# Antibody substitutions against a Pseudomonas RimI-like enzyme

The target is the ribosomal protein S18 acetylase RimI-like enzyme from Pseudomonas.

Target sequence: MQTIRRAELQDAEYITALVTEAYTPYIARIGQKPAPMLEDYRQVLQDNETFVLTDSEEVVGVLVMSPEDTELLLVNVAVSARHKGKGLGKVLMTFCEEHARGKGLAAVRLYTHERMTENIEIYKKLGYLETHRATEDGFARVFMRKAL

Starting antibody Fv, numbered sequentially along each chain: VH: EVQLQESGPSLVKPSQTLSLTCSVTGDSVRSKRRSWIRKFPGNKLEYMGYIDVLLETYYHPSLKSRISITRDTSKNQYYLQLNSVTTEDTATYYCARHGGPYWGQGTSVTVSS VL: DIVLTQSPATLSVTPGDSVSLSCRASQSVGDRLHWYQQKSHESPRLLIKYATTRASGIPSRFSGSGSGTDFTLSINSVETEDFGMYFCQQVYSKLYTFGGGTKLEIK

Structure prediction before any mutation:
């Protein structure tokens, strides 16, 4: 039984563990810890609109969003490594876009590391278009946007 | 706990560049939009502009030719540069973060010969 | 620019009075309006976000209402600590703007 619900402060430790597990394999590819692994998730929950995807009460996905003006910033989306390949990332992205539409927002914006080529291709298939690239602290990022 | 602190000169001469630093603790400067606001004598507030999570900037149209907002994530700081100042730029300058009540204490800057 | 007009410019009251402060926008901003309090020598303090939502730690005597172009901040039973300046801010357009302020002062 899969459910998406708003995250609560009690979820912070499970979200931290999920994000750590999901991003650890990418440390070698990127050459340093991806930024989501360095966040304080109690602070993230206070500052953002955060949702968890649960499967039989287990947290198996997280979605962090921030409305900014007339657009929604997708701050982070992650799925448990044990549940990858089951379409849960698409479930979260669909929820993200529906959340933006429900708030009357005109677009969703996101970014990913240029070496996360799988993510870039997934976002392109979902209708996201690259807007620009930038490097900051050795992170080469691709920025993308989808008009709703 | 998120805290922001402005630093920089309190006195700048006309035609010079005003450079201010906002030092951030309690979160990462890249995690949220970072803004500069100033308060003129007479209590008028002006939103000067921002740098956002995606490195996009937006500036008040009256300042656009002279303003720059940048950040340095390795120092957890962001910056205001305001070129070619005049006495009309005399104000208290605040740094602030989007998505919460987080403002710096403000730093008073006088532009005078 | 979206112009925010606050009224009255000054409001003189006795502690215990209930008051309403007005902010009118030159065009619709939906619910994208915030209210701030600023006392002398302090930074602005967020009171109400998105027209009606009290910020964390703000006493229940503060409330916000309105949408579109007409917004109200209400203070039920003013306390001595409430005297100071009040500003509205719109966050609808990228060029955020503030109102000119209302001074709440002791009668």
């Amino acid at each position: 039984m899969q459910t998406i619900r708003r995250a609560e402060l009690q979820d912070a430790e499970y979200i931290t563990a999920l994000v750590t597990e999901a991003y650890t394999p990418y440390i070698a590819r990127i050459g340093q810890k991806p930024a989501p692994m360095l966040e304080d998730y109690r602070q993230v929950l206070q500052d953002n609109e955060t949702f968890v995807l649960t499967d039989s009460e287990e947290v198996v996905g997280v979605l962090v969003m921030s409305p900014e003006d007339t657009e929604l910033l997708l701050v982070n989306v992650a799925v448990s490594a044990r549940h990858k390949g089951k379409g849960l990332g698409k479930v979260l992205m669909t929820f993200c876009e529906e959340h933006a539409r429900g708030k009357g927002l005109a677009a969703v914006r996101l970014y990913t590391h240029e070496r996360m080529t799988e993510n870039i291709e997934i976002y392109k298939k979902l209708g996201y278009l690259e807007t620009h690239r930038a490097t900051e602290d050795g992170f080469a990022r691709v920025f993308m946007r989808k008009a709703l | 706990e998120v805290q922001l602190q402005e630093s920089g000169p309190s006195l700048v001469k006309p035609s010079q560049t005003l450079s201010l630093t906002c030092s951030v603790t309690g979160d990462s400067v890249r995690s949220k939009r970072r803004s500069w606001i100033r308060k003129f004598p007479g209590n008028k507030l002006e939103y000067m502009g921002y740098i956002d999570v995606l490195l996009e900037t937006y500036y008040h149209p009256s300042l656009k030719s002279r303003i720059s907002i940048t950040r340095d994530t390795s120092k957890n700081q962001y910056y205001l540069q305001l070129n070619s100042v005049t006495t009309e730029d005399t104000a208290t300058y605040y740094c602030a973060r989007h998505g919460g009540p987080y403002w710096g204490q403000g730093t008073s800057v006088t532009v005078s010969s | 620019d979206i112009v925010l007009t606050q009224s009255p410019a000054t409001l003189s009251v006795t502690p215990g009075d209930s008051v309403s402060l007005s902010c009118r926008a030159s065009q619709s901003v939906g619910d994208r309006l915030h209210w701030y309090q600023q006392k002398s020598h302090e930074s602005p303090r967020l009171l109400i976000k998105y027209a009606t939502t009290r910020a964390s730690g703000i006493p229940s005597r503060f409330s916000g209402s309105g949408s579109g172009t007409d917004f109200t901040l209400s203070i039920n039973s003013v306390e001595t600590e409430d005297f100071g300046m009040y500003f509205c801010q719109q966050v609808y357009s990228k060029l955020y703007t503030f109102g000119g302020g209302t001074k709440l002062e002791i009668k």

All structures and binding changes here are predicted by computation rather than observed in experiments.

## The VH loops and CDR-L3

What happens with VH L54E, VL G30F and VL T52S?

Prediction: Computed binding is about the same, so the starting design remains the baseline. In CDR-H2, VH L54 lies against target L73, R109, Y111 and F143. Glutamate loses L73 and Y111 but keeps a backbone hydrogen bond to target H132. It gains a salt bridge to target R109 as VH E56 loses its own, possibly an even trade. Neither VL position makes steady contact.

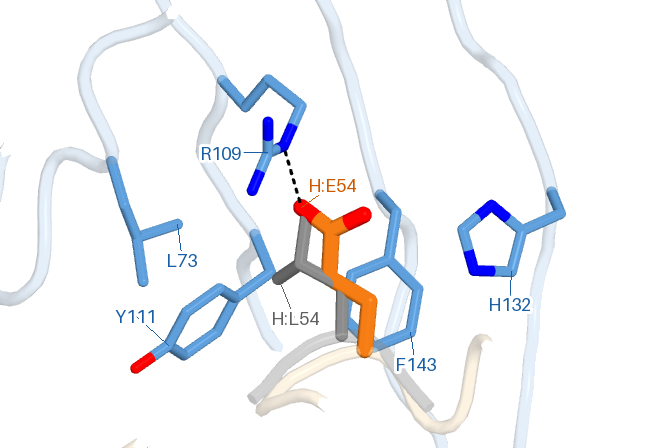
VH L54E, with the old side chain gray, the new one orange, and target L73, R109, Y111, H132 and F143 blue. The close-ups each come from a single predicted structure, whose polar contacts are dashed; only those that persist from model to model count as bonds in the text.

How do VH K32H and VL Y96S fare?

Prediction: The variant is a poorer predicted binder. In CDR-H1, VH K32 hydrogen-bonds to target N48, S66 and the D47 backbone, whereas histidine only rests against D47. In CDR-L3, serine loses the tyrosine's hydrogen bond and packing with target D69. Either loss could be responsible.

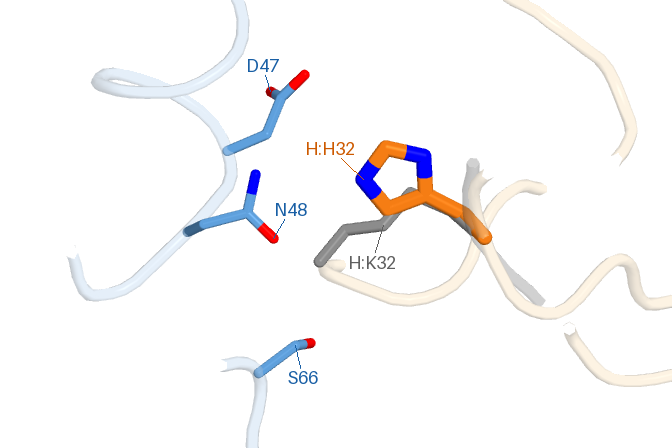
VH K32H with target D47, N48 and S66.

What follows from VH D52Y, L54Y and R97S?

Prediction: Modelled binding is far weaker. The substitutions remove the charges that pair VH D52 with target R109 and VH R97, in CDR-H3, with target D47. Two tyrosines might also crowd CDR-H2, but the variant cannot be placed reliably, so its contacts are unknown.

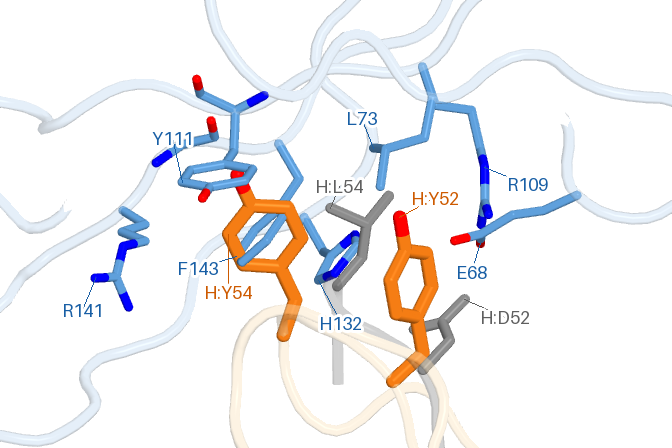
VH L54Y and D52Y, overlaid on the baseline pose, near target E68, L73, R109 and F143.

What is the effect of VH R30S, VH L55G and VL Y92N?

Prediction: The calculation strongly disfavors them. In the baseline, VH R30 hydrogen-bonds to target Y111, VH L55 rests on target E136, and VL Y92 grazes target T70. Shorter side chains may forfeit these contacts, though no dependable structure shows it.

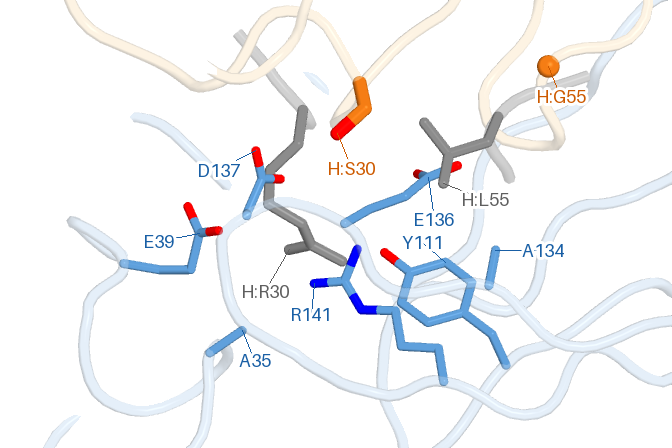
VH R30S and L55G near target E39, Y111, E136 and R141.

What do VH P101R and VL Y92R do?

Prediction: This is a better predicted binder, and it becomes the baseline. VH position 101, in CDR-H3, has no steady target contact before or after, and VL position 92 loses its faint touch on target T70. The contacts do not explain the gain.

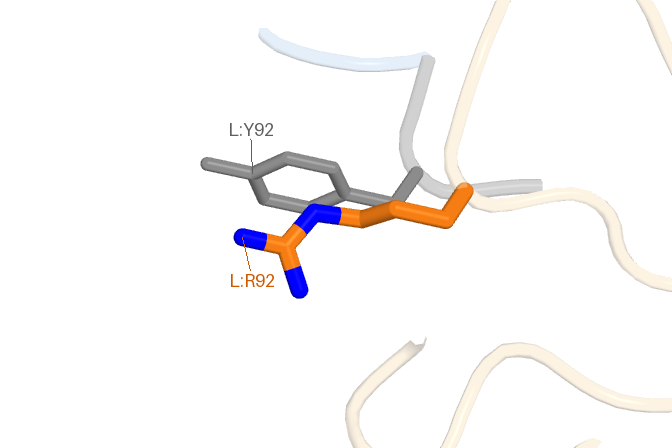
VL Y92R, with no target residue close enough to draw.

## Around target D47, D69 and R109

How does the design respond to VH S31H, VH R97Q and VL R32H?

Prediction: Together they are expected to hurt badly. Neutral glutamine cannot keep the salt bridge from VH R97 to target D47. That is a plausible cause, since VH S31 has no steady contact and VL R32, in CDR-L1, only brushes target D69. The variant's placement is uncertain.

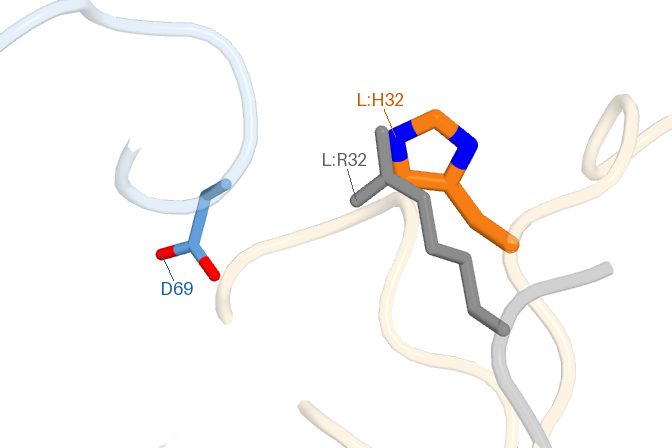
VL R32H with target D69.

What about VH S28N with VL Y96F?

Prediction: Computed binding is weaker. The VH asparagine gains only a glancing contact with target E39. The VL phenylalanine sits against target D69 but lacks the hydroxyl that hydrogen-bonds to it, suggesting that this carboxylate prefers a polar partner.

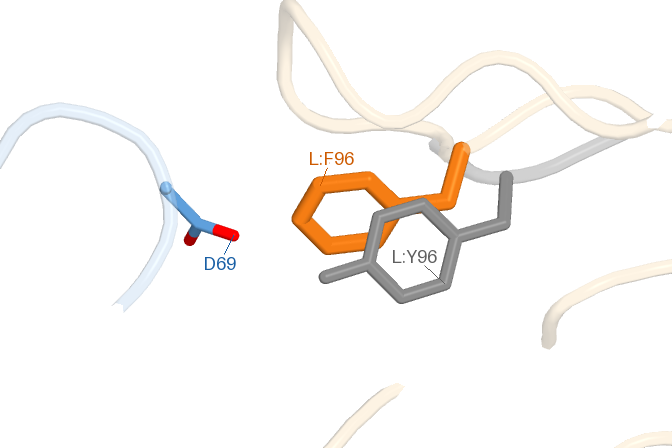
VL Y96F with target D69.

What comes of VH E56D and R97N?

Prediction: The result is a much poorer predicted binder. In the baseline, VH E56 pairs with target R109 and leans on target H132. Aspartate keeps the charge with less reach, while asparagine removes the charge facing target D47. Without a trustworthy pose, both explanations remain tentative.

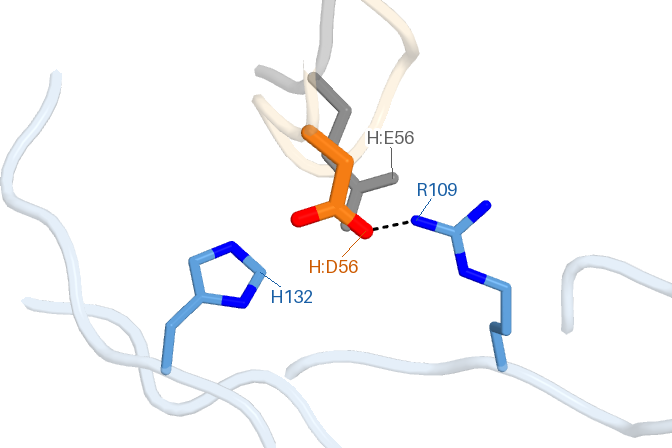
VH E56D with target R109 and H132.

How do VH S31N and D52E compare with the baseline?

Prediction: The pair is disfavored by the calculation. VH N31 gains a hydrogen bond to target E39, and VH position 52 exchanges a nearby like charge, target E68, for a salt bridge to target R109. VH R30 also gains packing with target A35. These seemingly useful contacts leave the decline unexplained.

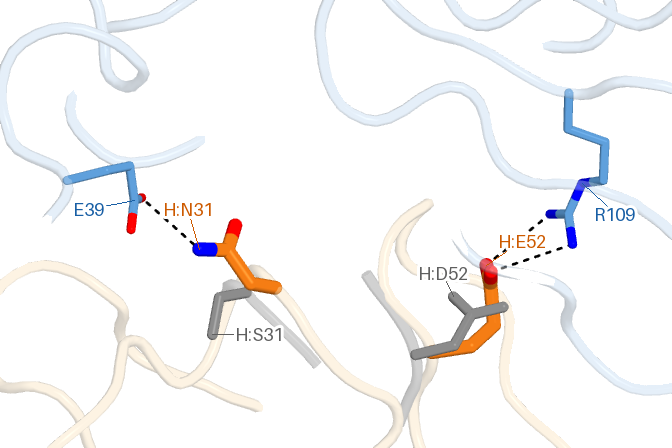
VH D52E and S31N with target E39 and R109.

What happens with VH R30V, VH D52Y and VL R32K?

Prediction: Modelled binding is much weaker. In this baseline VH R30 forms a salt bridge with target E39, which valine cannot do. Tyrosine removes a like charge near target E68 but adds bulk, and lysine replaces an arginine that just reaches target D69. No reliable arrangement emerges to show the new contacts.

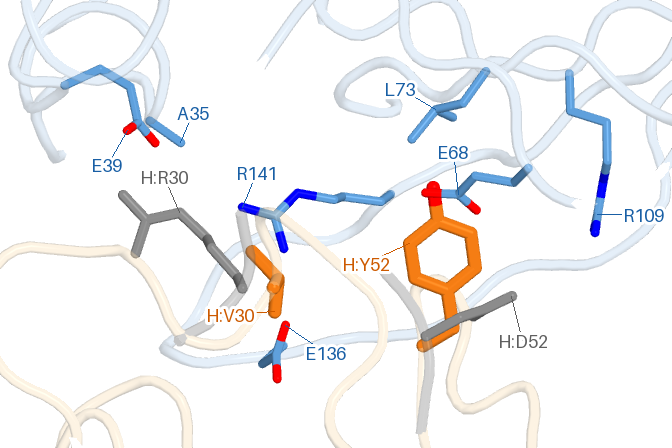
VH R30V and D52Y, overlaid on the baseline pose, near target E39, E68, R109 and R141.

## CDR-H2 and the VL loops

What is the effect of VH Y50L, VH L55I and VL V91F?

Prediction: The combination is expected to hurt. VH position 50 loses a faint contact with target D69, while VL position 91 keeps one. VH I55 still meets target E136 and adds F143. VL K94 now lies near target R109, and that repulsion may offset the added packing.

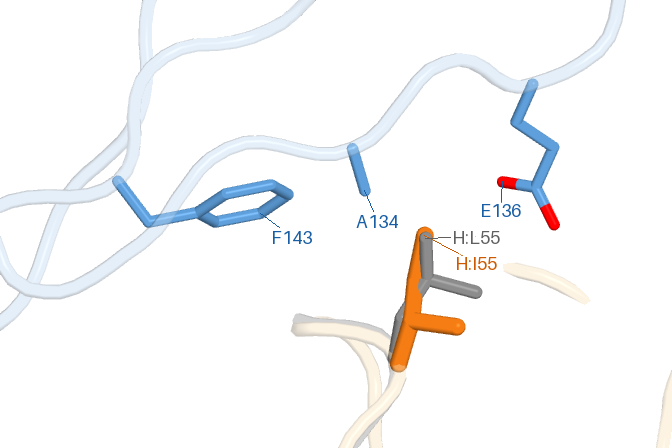
VH L55I with target A134, E136 and F143.

How do VH L55M and R97H fare?

Prediction: They are heavily disfavored by the calculation. Methionine replaces the leucine against target E136, and histidine, mostly uncharged at neutral pH, replaces the arginine paired with target D47. The pose is unresolved, as in every variant so far that removes this charge, which points toward the lost salt bridge.

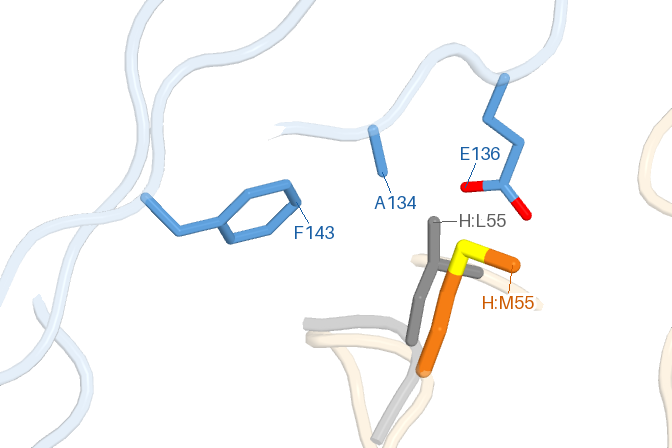
VH L55M with target A134, E136 and F143.

What follows from VH S31D, VH L54D and VL Y96K?

Prediction: Computed binding is stronger, and all three enter the baseline. VH D31 forms a salt bridge with target R141, despite nearby target E39. VH D54 gives up target L73 and Y111 but pairs with R109, keeping its backbone bond to H132. VL K96 turns the hydrogen bond with target D69 into a salt bridge. Elsewhere, VH R30 gains contacts with target F139 and R141, while VH K32 loses target D47. Better charge matching probably contributes, but no substitution can be credited alone.

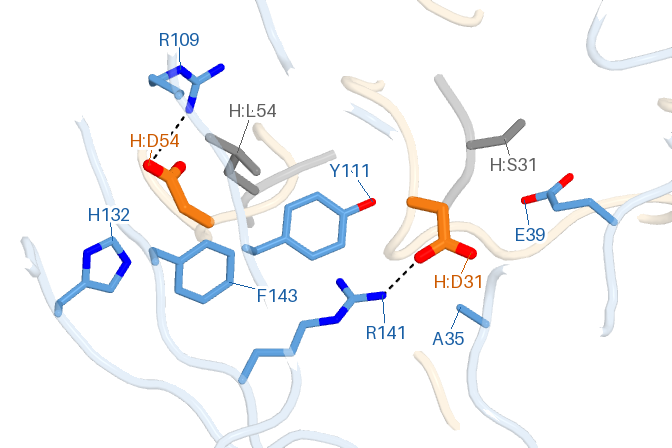
VH L54D and S31D near target E39, R109, H132 and R141.

What about VL R32L and Y50I?

Prediction: They make a poorer predicted binder. Leucine cannot supply the hydrogen bond that VL R32 now donates to the target D69 backbone. In CDR-L2, isoleucine loses the tyrosine's packing against target P67 and merely skims target K103. Aliphatic side chains seem ill suited to at least one of these sites.

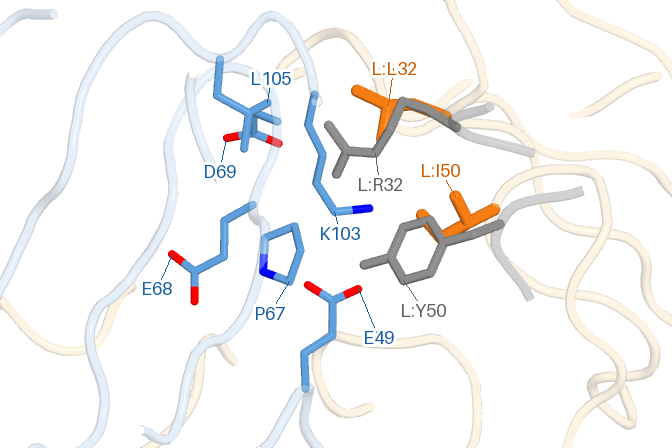
VL R32L and Y50I near target P67, D69 and K103.

## CDR-H3, CDR-H1 and their neighbours

What do VH D31S, D54G and R97K do?

Prediction: The calculation favors this variant, which becomes the baseline. VH K97 preserves the salt bridge to target D47. Serine and glycine surrender the bridges to target R141 and R109, though VH G54 retains the backbone bond to target H132. VH K32 regains its bond to the target D47 backbone and VH V2 meets target Q43, while VH Y102 loses a bond to D47. Glycine may let the loop settle differently, but the mixed changes reveal no single cause.

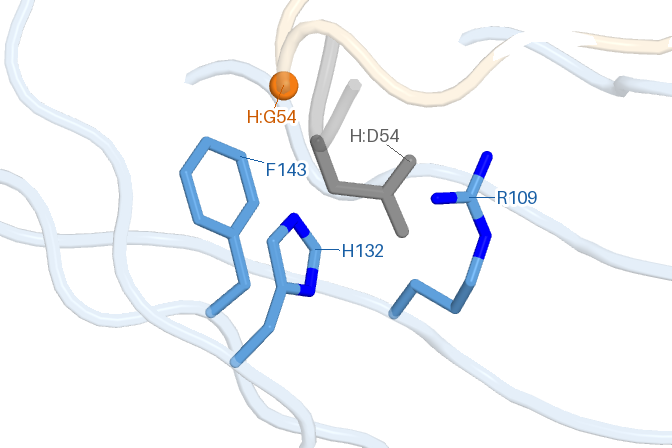
VH D54G with target R109, H132 and F143.

How does the design respond to VH Y102F and VL Y50K?

Prediction: Modelled binding weakens. Without its hydroxyl, the CDR-H3 ring loses hydrogen bonds to target Q43 and Q46. The VL lysine trades a light touch on target P67 for a place near the like-charged target K103. Either change could be costly.

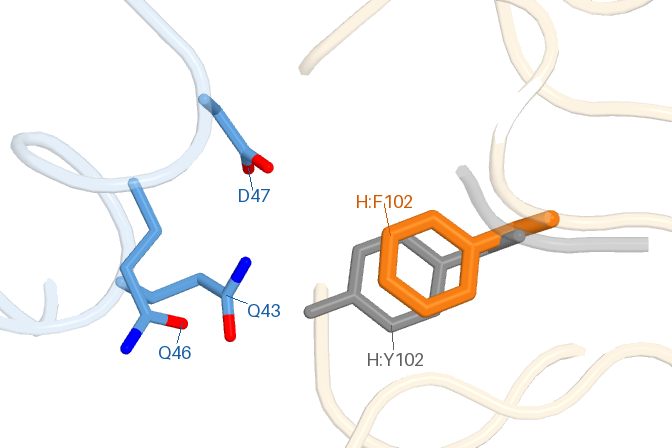
VH Y102F with target Q43, Q46 and D47.

What comes of VH R30D, VH R33S and VL R92F?

Prediction: They are expected to hurt greatly, so the baseline stays. VH D30 pairs with target R141 but leaves F139 and sits near acidic E136. VH S33 keeps only a hydrogen bond to target E68, where arginine bridges both E68 and D69. VL F92 loosens the contact with target T70. New bonds from VH Y50 and VL K94 to target D69 apparently cannot compensate for these losses.

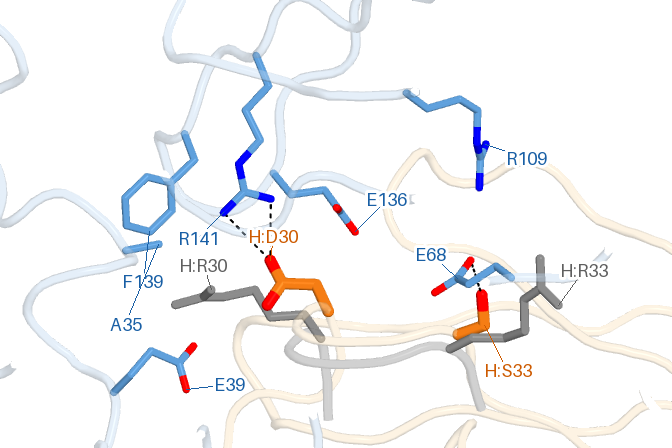
VH R30D and R33S near target E68, E136, F139 and R141.

## The whole interface

The best design carries VH L54G, R97K and P101R with VL Y92R and Y96K, and VH position 31 is back to serine. It is a far better predicted binder than the start, with a confidently modelled interface.

Final sequence: VH: EVQLQESGPSLVKPSQTLSLTCSVTGDSVRSKRRSWIRKFPGNKLEYMGYIDVGLETYYHPSLKSRISITRDTSKNQYYLQLNSVTTEDTATYYCAKHGGRYWGQGTSVTVSS VL: DIVLTQSPATLSVTPGDSVSLSCRASQSVGDRLHWYQQKSHESPRLLIKYATTRASGIPSRFSGSGSGTDFTLSINSVETEDFGMYFCQQVRSKLKTFGGGTKLEIK

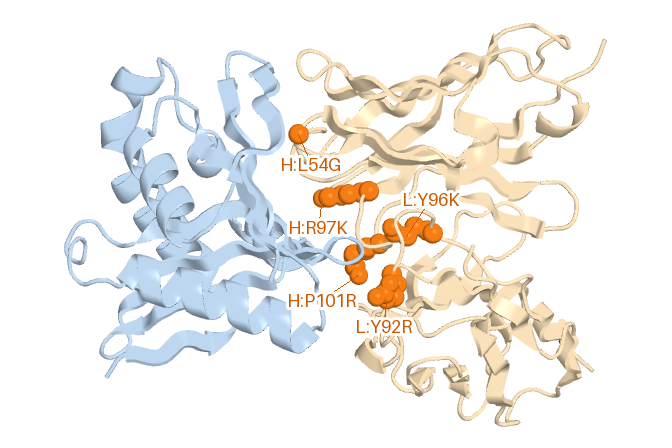
The final complex, with the target pale blue, the binder pale orange and side chains that differ from the start as orange spheres.

The predictions favor positive side chains facing the target's acids: lysine or arginine at VH 97 for D47, arginine at VH 33 for E68 and D69, and lysine at VL 96 for D69. They also favor keeping the hydrogen bonds from VH K32 to target D47, N48 and S66, and from VH Y102 to target Q43 and Q46.

Along the target's strands, the favored design pairs VH D52 with R109, sets VH R30 against F139, and meets E136 with VH L55 and framework VH R71. VH position 54 bonds to target H132 through its backbone, so glycine suffices there.

Because substitutions always come in groups, single-position lessons are inferences. The calculations disfavor variants that neutralize VH 97, replace VH R30 or L55, enlarge VH D52, replace VL R32 or Y50, or strip away the polar partners of target D69. An extra salt bridge is no guarantee of stronger predicted binding.